The binder covered a patch of short helices and connecting loops, rich in arginine, on a HigA family addiction module antidote protein from a Rhodospirillaceae bacterium. All structures and binding outcomes described here came from computational prediction, not from measurement.

Target sequence: MPALKPGAHPGQVLDSEFMRPFGLSRAALADAIKVPPSRIGAIVRGERRITAETAMRLSRHLCTTEEFWLRLQAAHDLTKAKAAFGKQVNAQVKPRRTSTREGGPAPEQA

Starting design, a 90-residue helical minibinder: EINLKKDMEEDLSDHKKMAEEGKYTVEDMKIRKESSYYEYLEELERAKEEGEENIEELEEKIKEVMEEMEEVTEEYRRRMRRSGGRGRRR

Modelled complex:
């Protein structure tokens, strides 16, 4: 089973995890969810984002949550943003220091 | 933004191709047109939120594309009525 890479374009997930395993062509999926065929092609090629409107249609047909597609899109967007200007953001903005510590003493192995 | 304009042009081309093929009902054509419209509005709103400068140009392009899709759909409807007659059922 192919592993889903963090931040992959949601079109890769659509193609590899749904269309290929189910034997759904781009045309067949477009017909099933009532969208223009080129929309599916562009999404699969990574050229078009999954909007909320498309997520609603995909989730209904493929039996996922609507949030599944939107979260994939957001993760992809974030990955691209980090590659483009992540170092700039880290240089410009410092974490707020609080009394809450992450990773305190390691728990004793039970 | 420029990617939205490209998407709209491809969708319009698809709409014309679907009308030429004649395999779809008029209702199928209308549903796809409406789906495109709502997606364009969603993308327009995102462009406004991101502060893109070409908002008025995008709004005008959306109007132009949607009018042309409507014309394609109406011409298709007239053609299908001439060929289908009144006894057709869904």

The binder's first helix lay against target P37, S38 and R48, and its second ran from target K34 past R39 to R49 and T51. Each trial was compared with the parent sequence, meaning the best design up to that point.

## Trial 1: Positions 14 and 32

Mutating D to N at position 14 and R to Y at position 32 sharply reduced predicted binding. Binder D14 had hydrogen-bonded to the side chain and backbone of target S38, while binder R32 had paired with target D31. The variant could not be placed reliably and was dropped. A neutral amide may have held S38 less well than a carboxylate, but the tyrosine could also have been responsible.

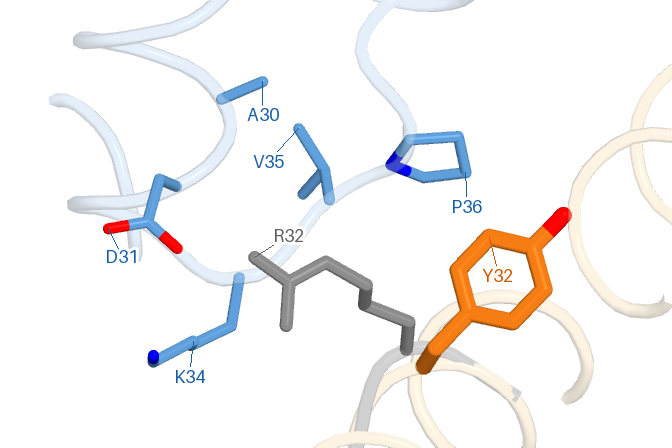
R to Y at position 32 is shown near target D31, K34, V35 and P36, with the old side chain gray, the new one orange and target residues blue. Each close-up shows one of several predicted models, with close polar atoms joined by dashes; the discussion ignores those that don't recur across predictions.

## Trial 2: Positions 32 and 43

With R to I at position 32 and E to L at position 43, predicted binding improved. Binder R32 had formed a salt bridge with target D31 but sat close to the like charge of K34; isoleucine instead nestled against target K34, V35 and P36. At binder position 43, leucine traded a salt bridge with target R49 for packing against that residue and kept the contact with T51. Nonpolar contact apparently outweighed the lost ion pairs, and both mutations entered the parent sequence.

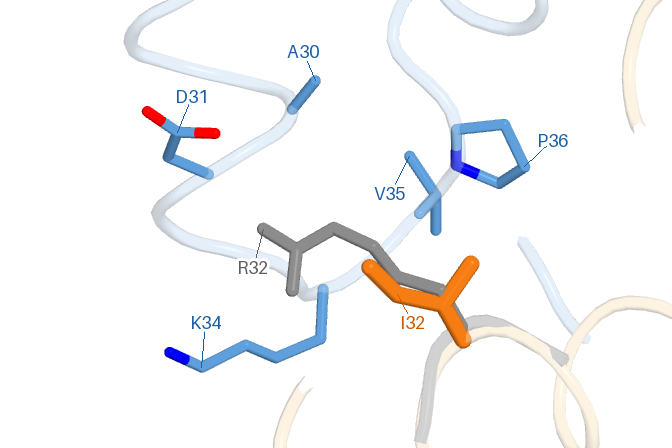
R to I at position 32 is shown beside target D31, K34, V35 and P36.

## Trial 3: Positions 7 and 39

D to Y at position 7, together with E to D at position 39, gave a predicted gain. The tyrosine gave up a salt bridge with target R48 but still lay against it, and added a hydrogen bond to the backbone of target E47. The shorter binder D39 kept the salt bridges to target R39 and R48 and the hydrogen bonds to T51 and T54, while no longer sitting near the negative E53. Either change could have helped, and both were kept, although binder E42 lost some contact with target A52 and E53.

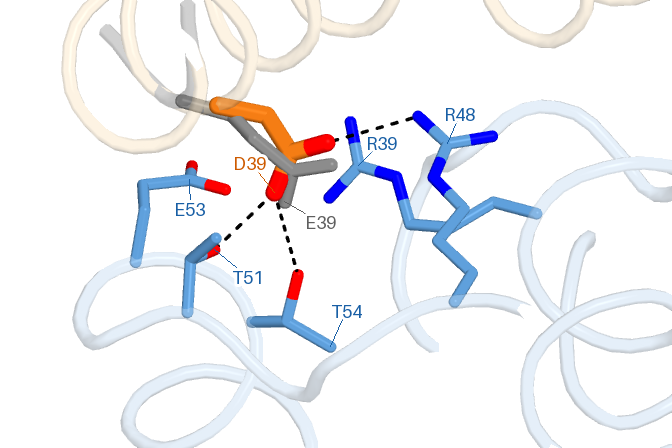
E to D at position 39 is shown among target R39, R48, T51, E53 and T54.

## Trial 4: Positions 10, 24 and 35

A variant with E to D at position 10, Y to L at position 24 and S to A at position 35 came out far behind in the prediction. Binder E10 had only grazed the target, but Y24 had hydrogen-bonded to target D31, and S35 to target R39, E53 and R57. Removing both hydroxyls plausibly explained why no dependable complex emerged. The parent sequence stayed.

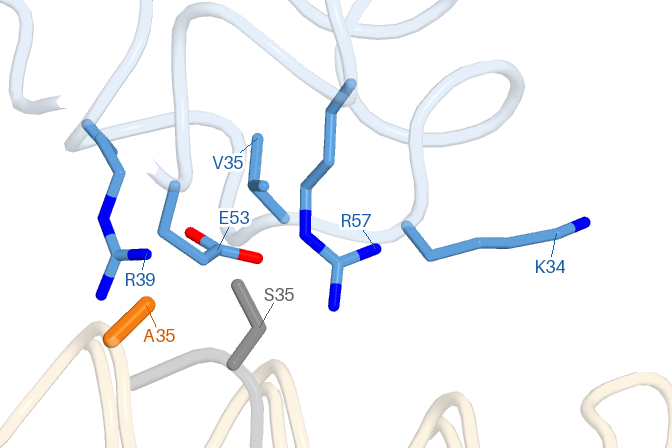
S to A at position 35 is shown near target R39, E53 and R57.

## Trial 5: Positions 46 and 73

R to Q at position 46 with T to V at position 73 was inferior by the score. Glutamine replaced an awkward like-charge approach to target R49 with a hydrogen bond, but lost a salt bridge to target D77. Binder position 73, in the third helix, had no lasting target contact in either form. The contacts did not settle the cause, and the pair was set aside.

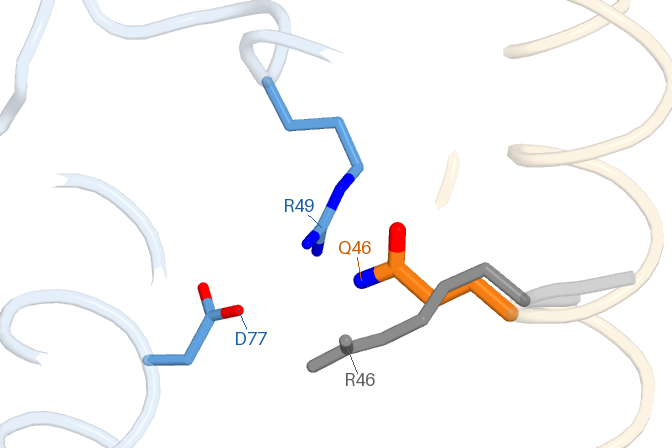
R to Q at position 46 is shown with target R49 and D77.

## Trial 6: Positions 31 and 35

I to F at position 31 and S to I at position 35 produced a large predicted loss. Binder I31 had rested on target K34, and S35 had sat among the charged target residues R39, E53 and R57. The variant found no convincing placement and was discarded. As in trial 4, losing the serine hydroxyl was a likely cause, though again it was not tested alone.

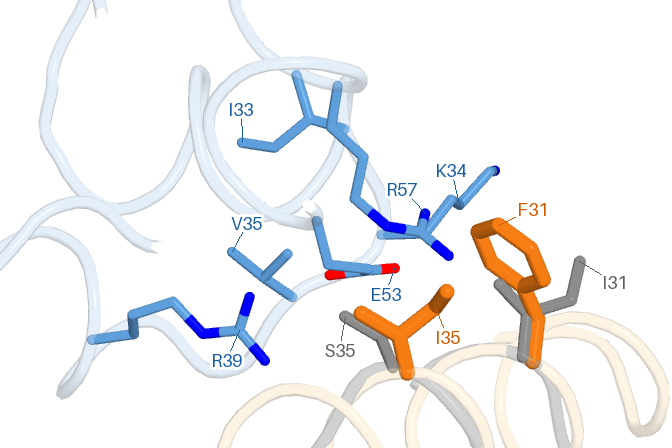
S to I at position 35 and I to F at position 31 are laid onto the earlier pose near target K34, R39, E53 and R57.

## Trial 7: Positions 7 and 8

After Y to F at position 7 and M to I at position 8, predicted binding was essentially unchanged. Phenylalanine lost the hydrogen bond to the target E47 backbone but packed against target A42, E47 and R48, suggesting that the ring mattered more than its hydroxyl. Neither residue at binder position 8 engaged the target steadily. The parent sequence was retained.

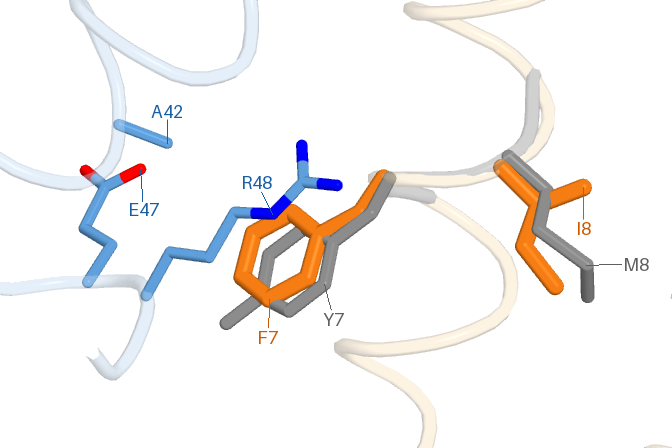
Y to F at position 7 and M to I at position 8 are shown with target A42, E47 and R48.

## Trial 8: Positions 7 and 46

Combining Y to F at position 7 with R to Q at position 46 left the prediction about level. Binder F7 leaned on target R48, and binder Q46 on target R49, without the old salt bridge to D77. Glutamine thus seemed tolerable here, which cast some suspicion on the valine of trial 5. The variant was not adopted.

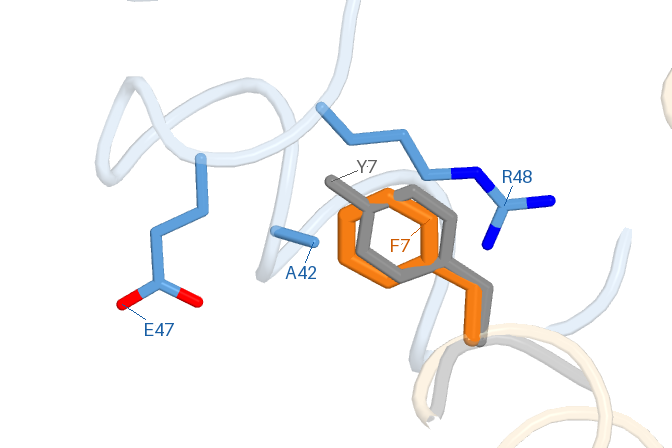
Y to F at position 7 is shown beside target A42, E47 and R48.

## Trial 9: Positions 36 and 39

Predicted binding fell steeply with S to I at position 36 and D to H at position 39. Binder S36 had only brushed target P36 and R39, whereas binder D39 had bridged two target arginines and two threonines. Histidine lacked the negative charge for that role, and isoleucine may have crowded its neighbors. The model gave no trustworthy pose, and neither mutation was kept.

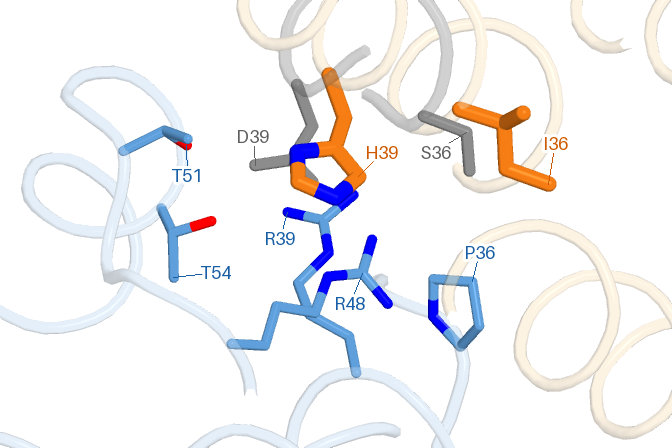
D to H at position 39 and S to I at position 36 are laid onto the earlier pose near target P36, R39, R48, T51 and T54.

## Trial 10: Positions 7, 38 and 46

Y to F at position 7, Y to I at position 38 and R to Q at position 46 came out ahead in the prediction. Binder F7 covered target A42, E47 and R48, and binder Q46 lay against target R49. Only position 38 distinguished this variant from trial 8, so the isoleucine earned the credit in this background. Like the tyrosine, it touched target E53, but its smaller size may have let the helix settle closer: binder E42 regained its packing on target A52 and its hydrogen bond to the E53 backbone. All three mutations joined the parent sequence.

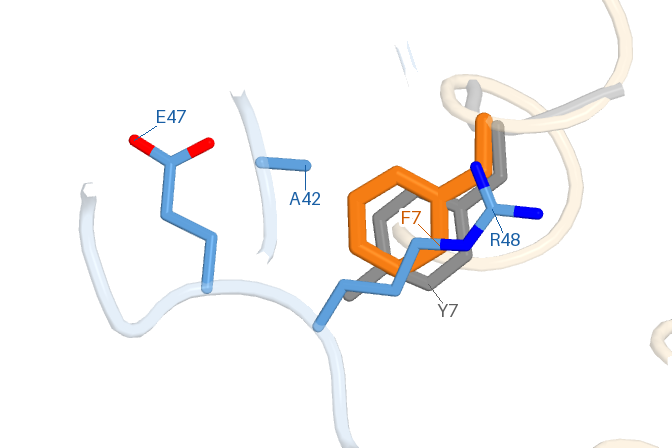
Y to F at position 7 is shown against target A42, E47 and R48.

## Trial 11: Positions 14 and 43

D to E at position 14 and L to Q at position 43 were far inferior by the score. The binder shifted, and its E14 no longer held target S38 or the neighboring prolines. Binder Q43 merely skimmed target R48, where leucine had covered R49 and T51, and contacts with target D31 and K34 also vanished. The longer acid or the more polar glutamine could have unseated the binder, and both were rejected.

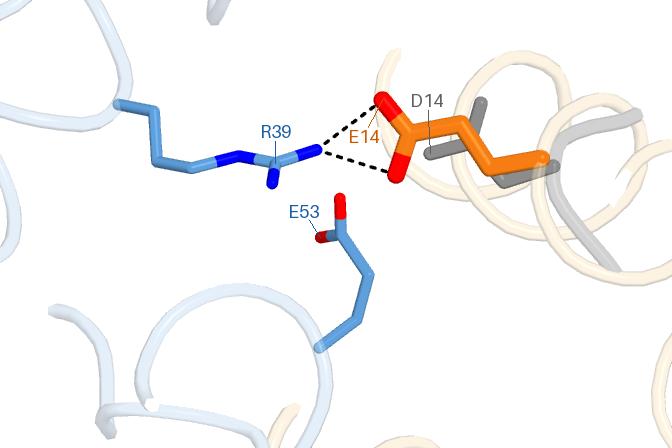
D to E at position 14 is shown with the old binder laid onto the new pose, near target R39 and E53.

## Trial 12: Positions 10 and 32

A large predicted loss followed E to I at position 10 and I to R at position 32. Binder E10 had lain at the fringe of target S38 and R45, and binder I32 had packed along target K34, V35 and P36. The variant had no well-defined pose and was dropped. Arginine may have revived the repulsion with K34, but the starting design had accommodated it, so losing an acid near R45 may also have mattered.

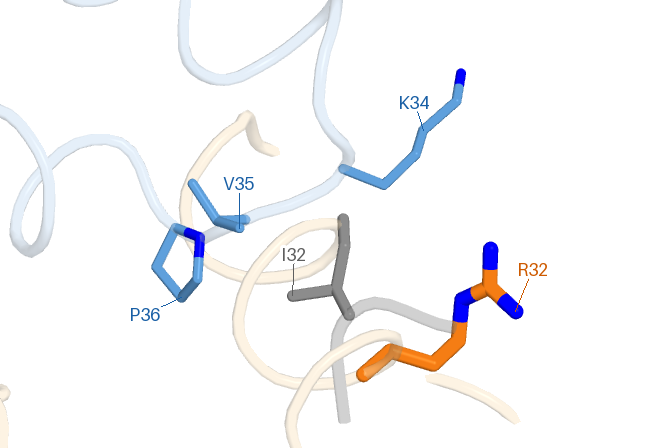
I to R at position 32 is laid onto the earlier pose beside target K34, V35 and P36.

## Trial 13: Positions 3, 36 and 61

N to D at position 3, S to A at position 36 and K to A at position 61 greatly reduced predicted binding. Binder positions 3 and 61 made no stable target contacts, and position 36 touched only lightly before and after. Binder Y24 lost its hydrogen bond to target D31, and binder I32 slipped off target V35, but the contacts did not explain so large a drop. The parent sequence stood.

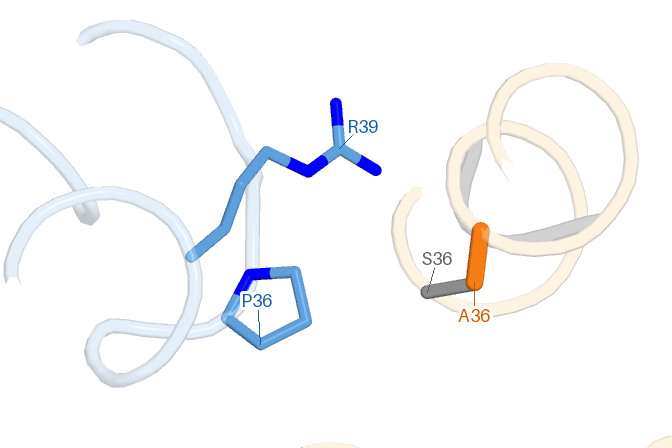
S to A at position 36 is shown near target P36 and R39.

## Trial 14: Positions 39 and 46

With D to W at position 39 and Q to W at position 46, the design fell far behind in the prediction. No credible complex formed, and it was discarded. A bulky, neutral indole could hardly replace binder D39 between target R39, R48, T51 and T54, which was consistent with trial 9. The second tryptophan, replacing a glutamine that had rested on target R49, may have added crowding.

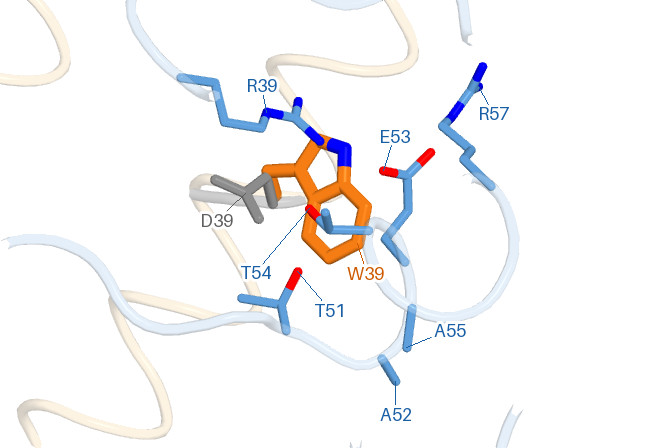
D to W at position 39 is laid onto the earlier pose among target R39, T51, E53 and T54.

## Trial 15: Positions 6 and 42

K to L at position 6 and E to M at position 42 brought a heavy predicted loss. Binder position 6 lost a faint contact with target E47. Methionine still packed on target T51 and A52, but lacked the hydrogen bonds of binder E42 to the backbone of target A52 and E53. Exposed amides at the start of a helix suit a carboxylate, so this was the likelier cause. Neither mutation was carried forward.

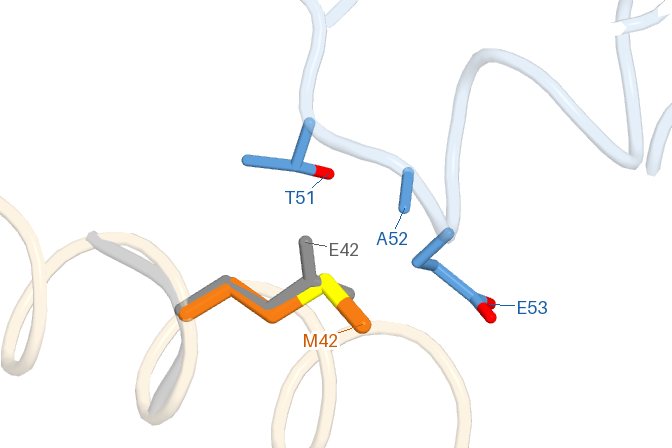
E to M at position 42 is shown beside target T51, A52 and E53.

## Trial 16: Positions 7 and 43

F to I at position 7 with L to Q at position 43 proved far inferior by the score. Binder F7 had spread across target A42, E47 and R48, and binder L43 across target R49 and T51. Weakening both nonpolar contacts may have left the variant without a reliable pose. Q43 had also featured in the loss of trial 11, though never alone, and the parent sequence was kept.

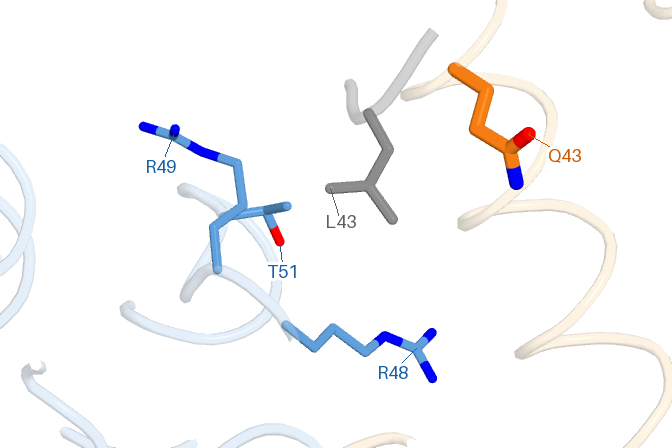
L to Q at position 43 is laid onto the earlier pose near target R48, R49 and T51.

## The resulting design

The best design came from trial 10 and was far superior to the start by the score, with a confidently modelled interface. It differed from the start by F7, I32, I38, D39, L43 and Q46.

Final sequence: EINLKKFMEEDLSDHKKMAEEGKYTVEDMKIIKESSYIDYLELLEQAKEEGEENIEELEEKIKEVMEEMEEVTEEYRRRMRRSGGRGRRR

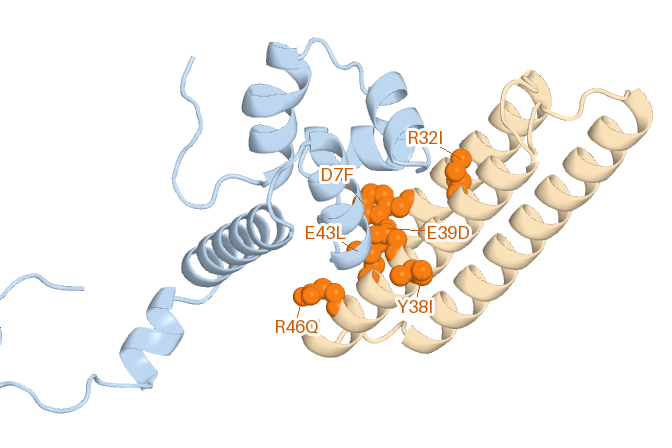
The whole final complex is shown with the target pale blue, the binder pale orange and the side chains that differ from the start as orange spheres.

The predictions favored a polar center on the binder: a short acid at position 39 for target R39, R48, T51 and T54, and a serine at 35 for target R39, E53 and R57. Binder D14 and E42 supplied carboxylates to the target backbone at S38 and at A52 and E53. Binder D11 and D28 paired with target R48 and K34, and binder Y24 hydrogen-bonded to target D31.

Around that center, the predictions favored nonpolar packing: an aromatic ring at binder position 7 over target R48, isoleucine at 32 along target K34 to P36, isoleucine rather than tyrosine at 38 beside target E53, and leucine at 43 on target R49 and T51. Because mutations came in groups, most of these preferences remained inferences. The changes to avoid, by the same predictions, were replacing binder D14, removing the hydroxyl at 35, putting bulky or uncharged residues at 39, losing the acid at 42, and placing glutamine at 43.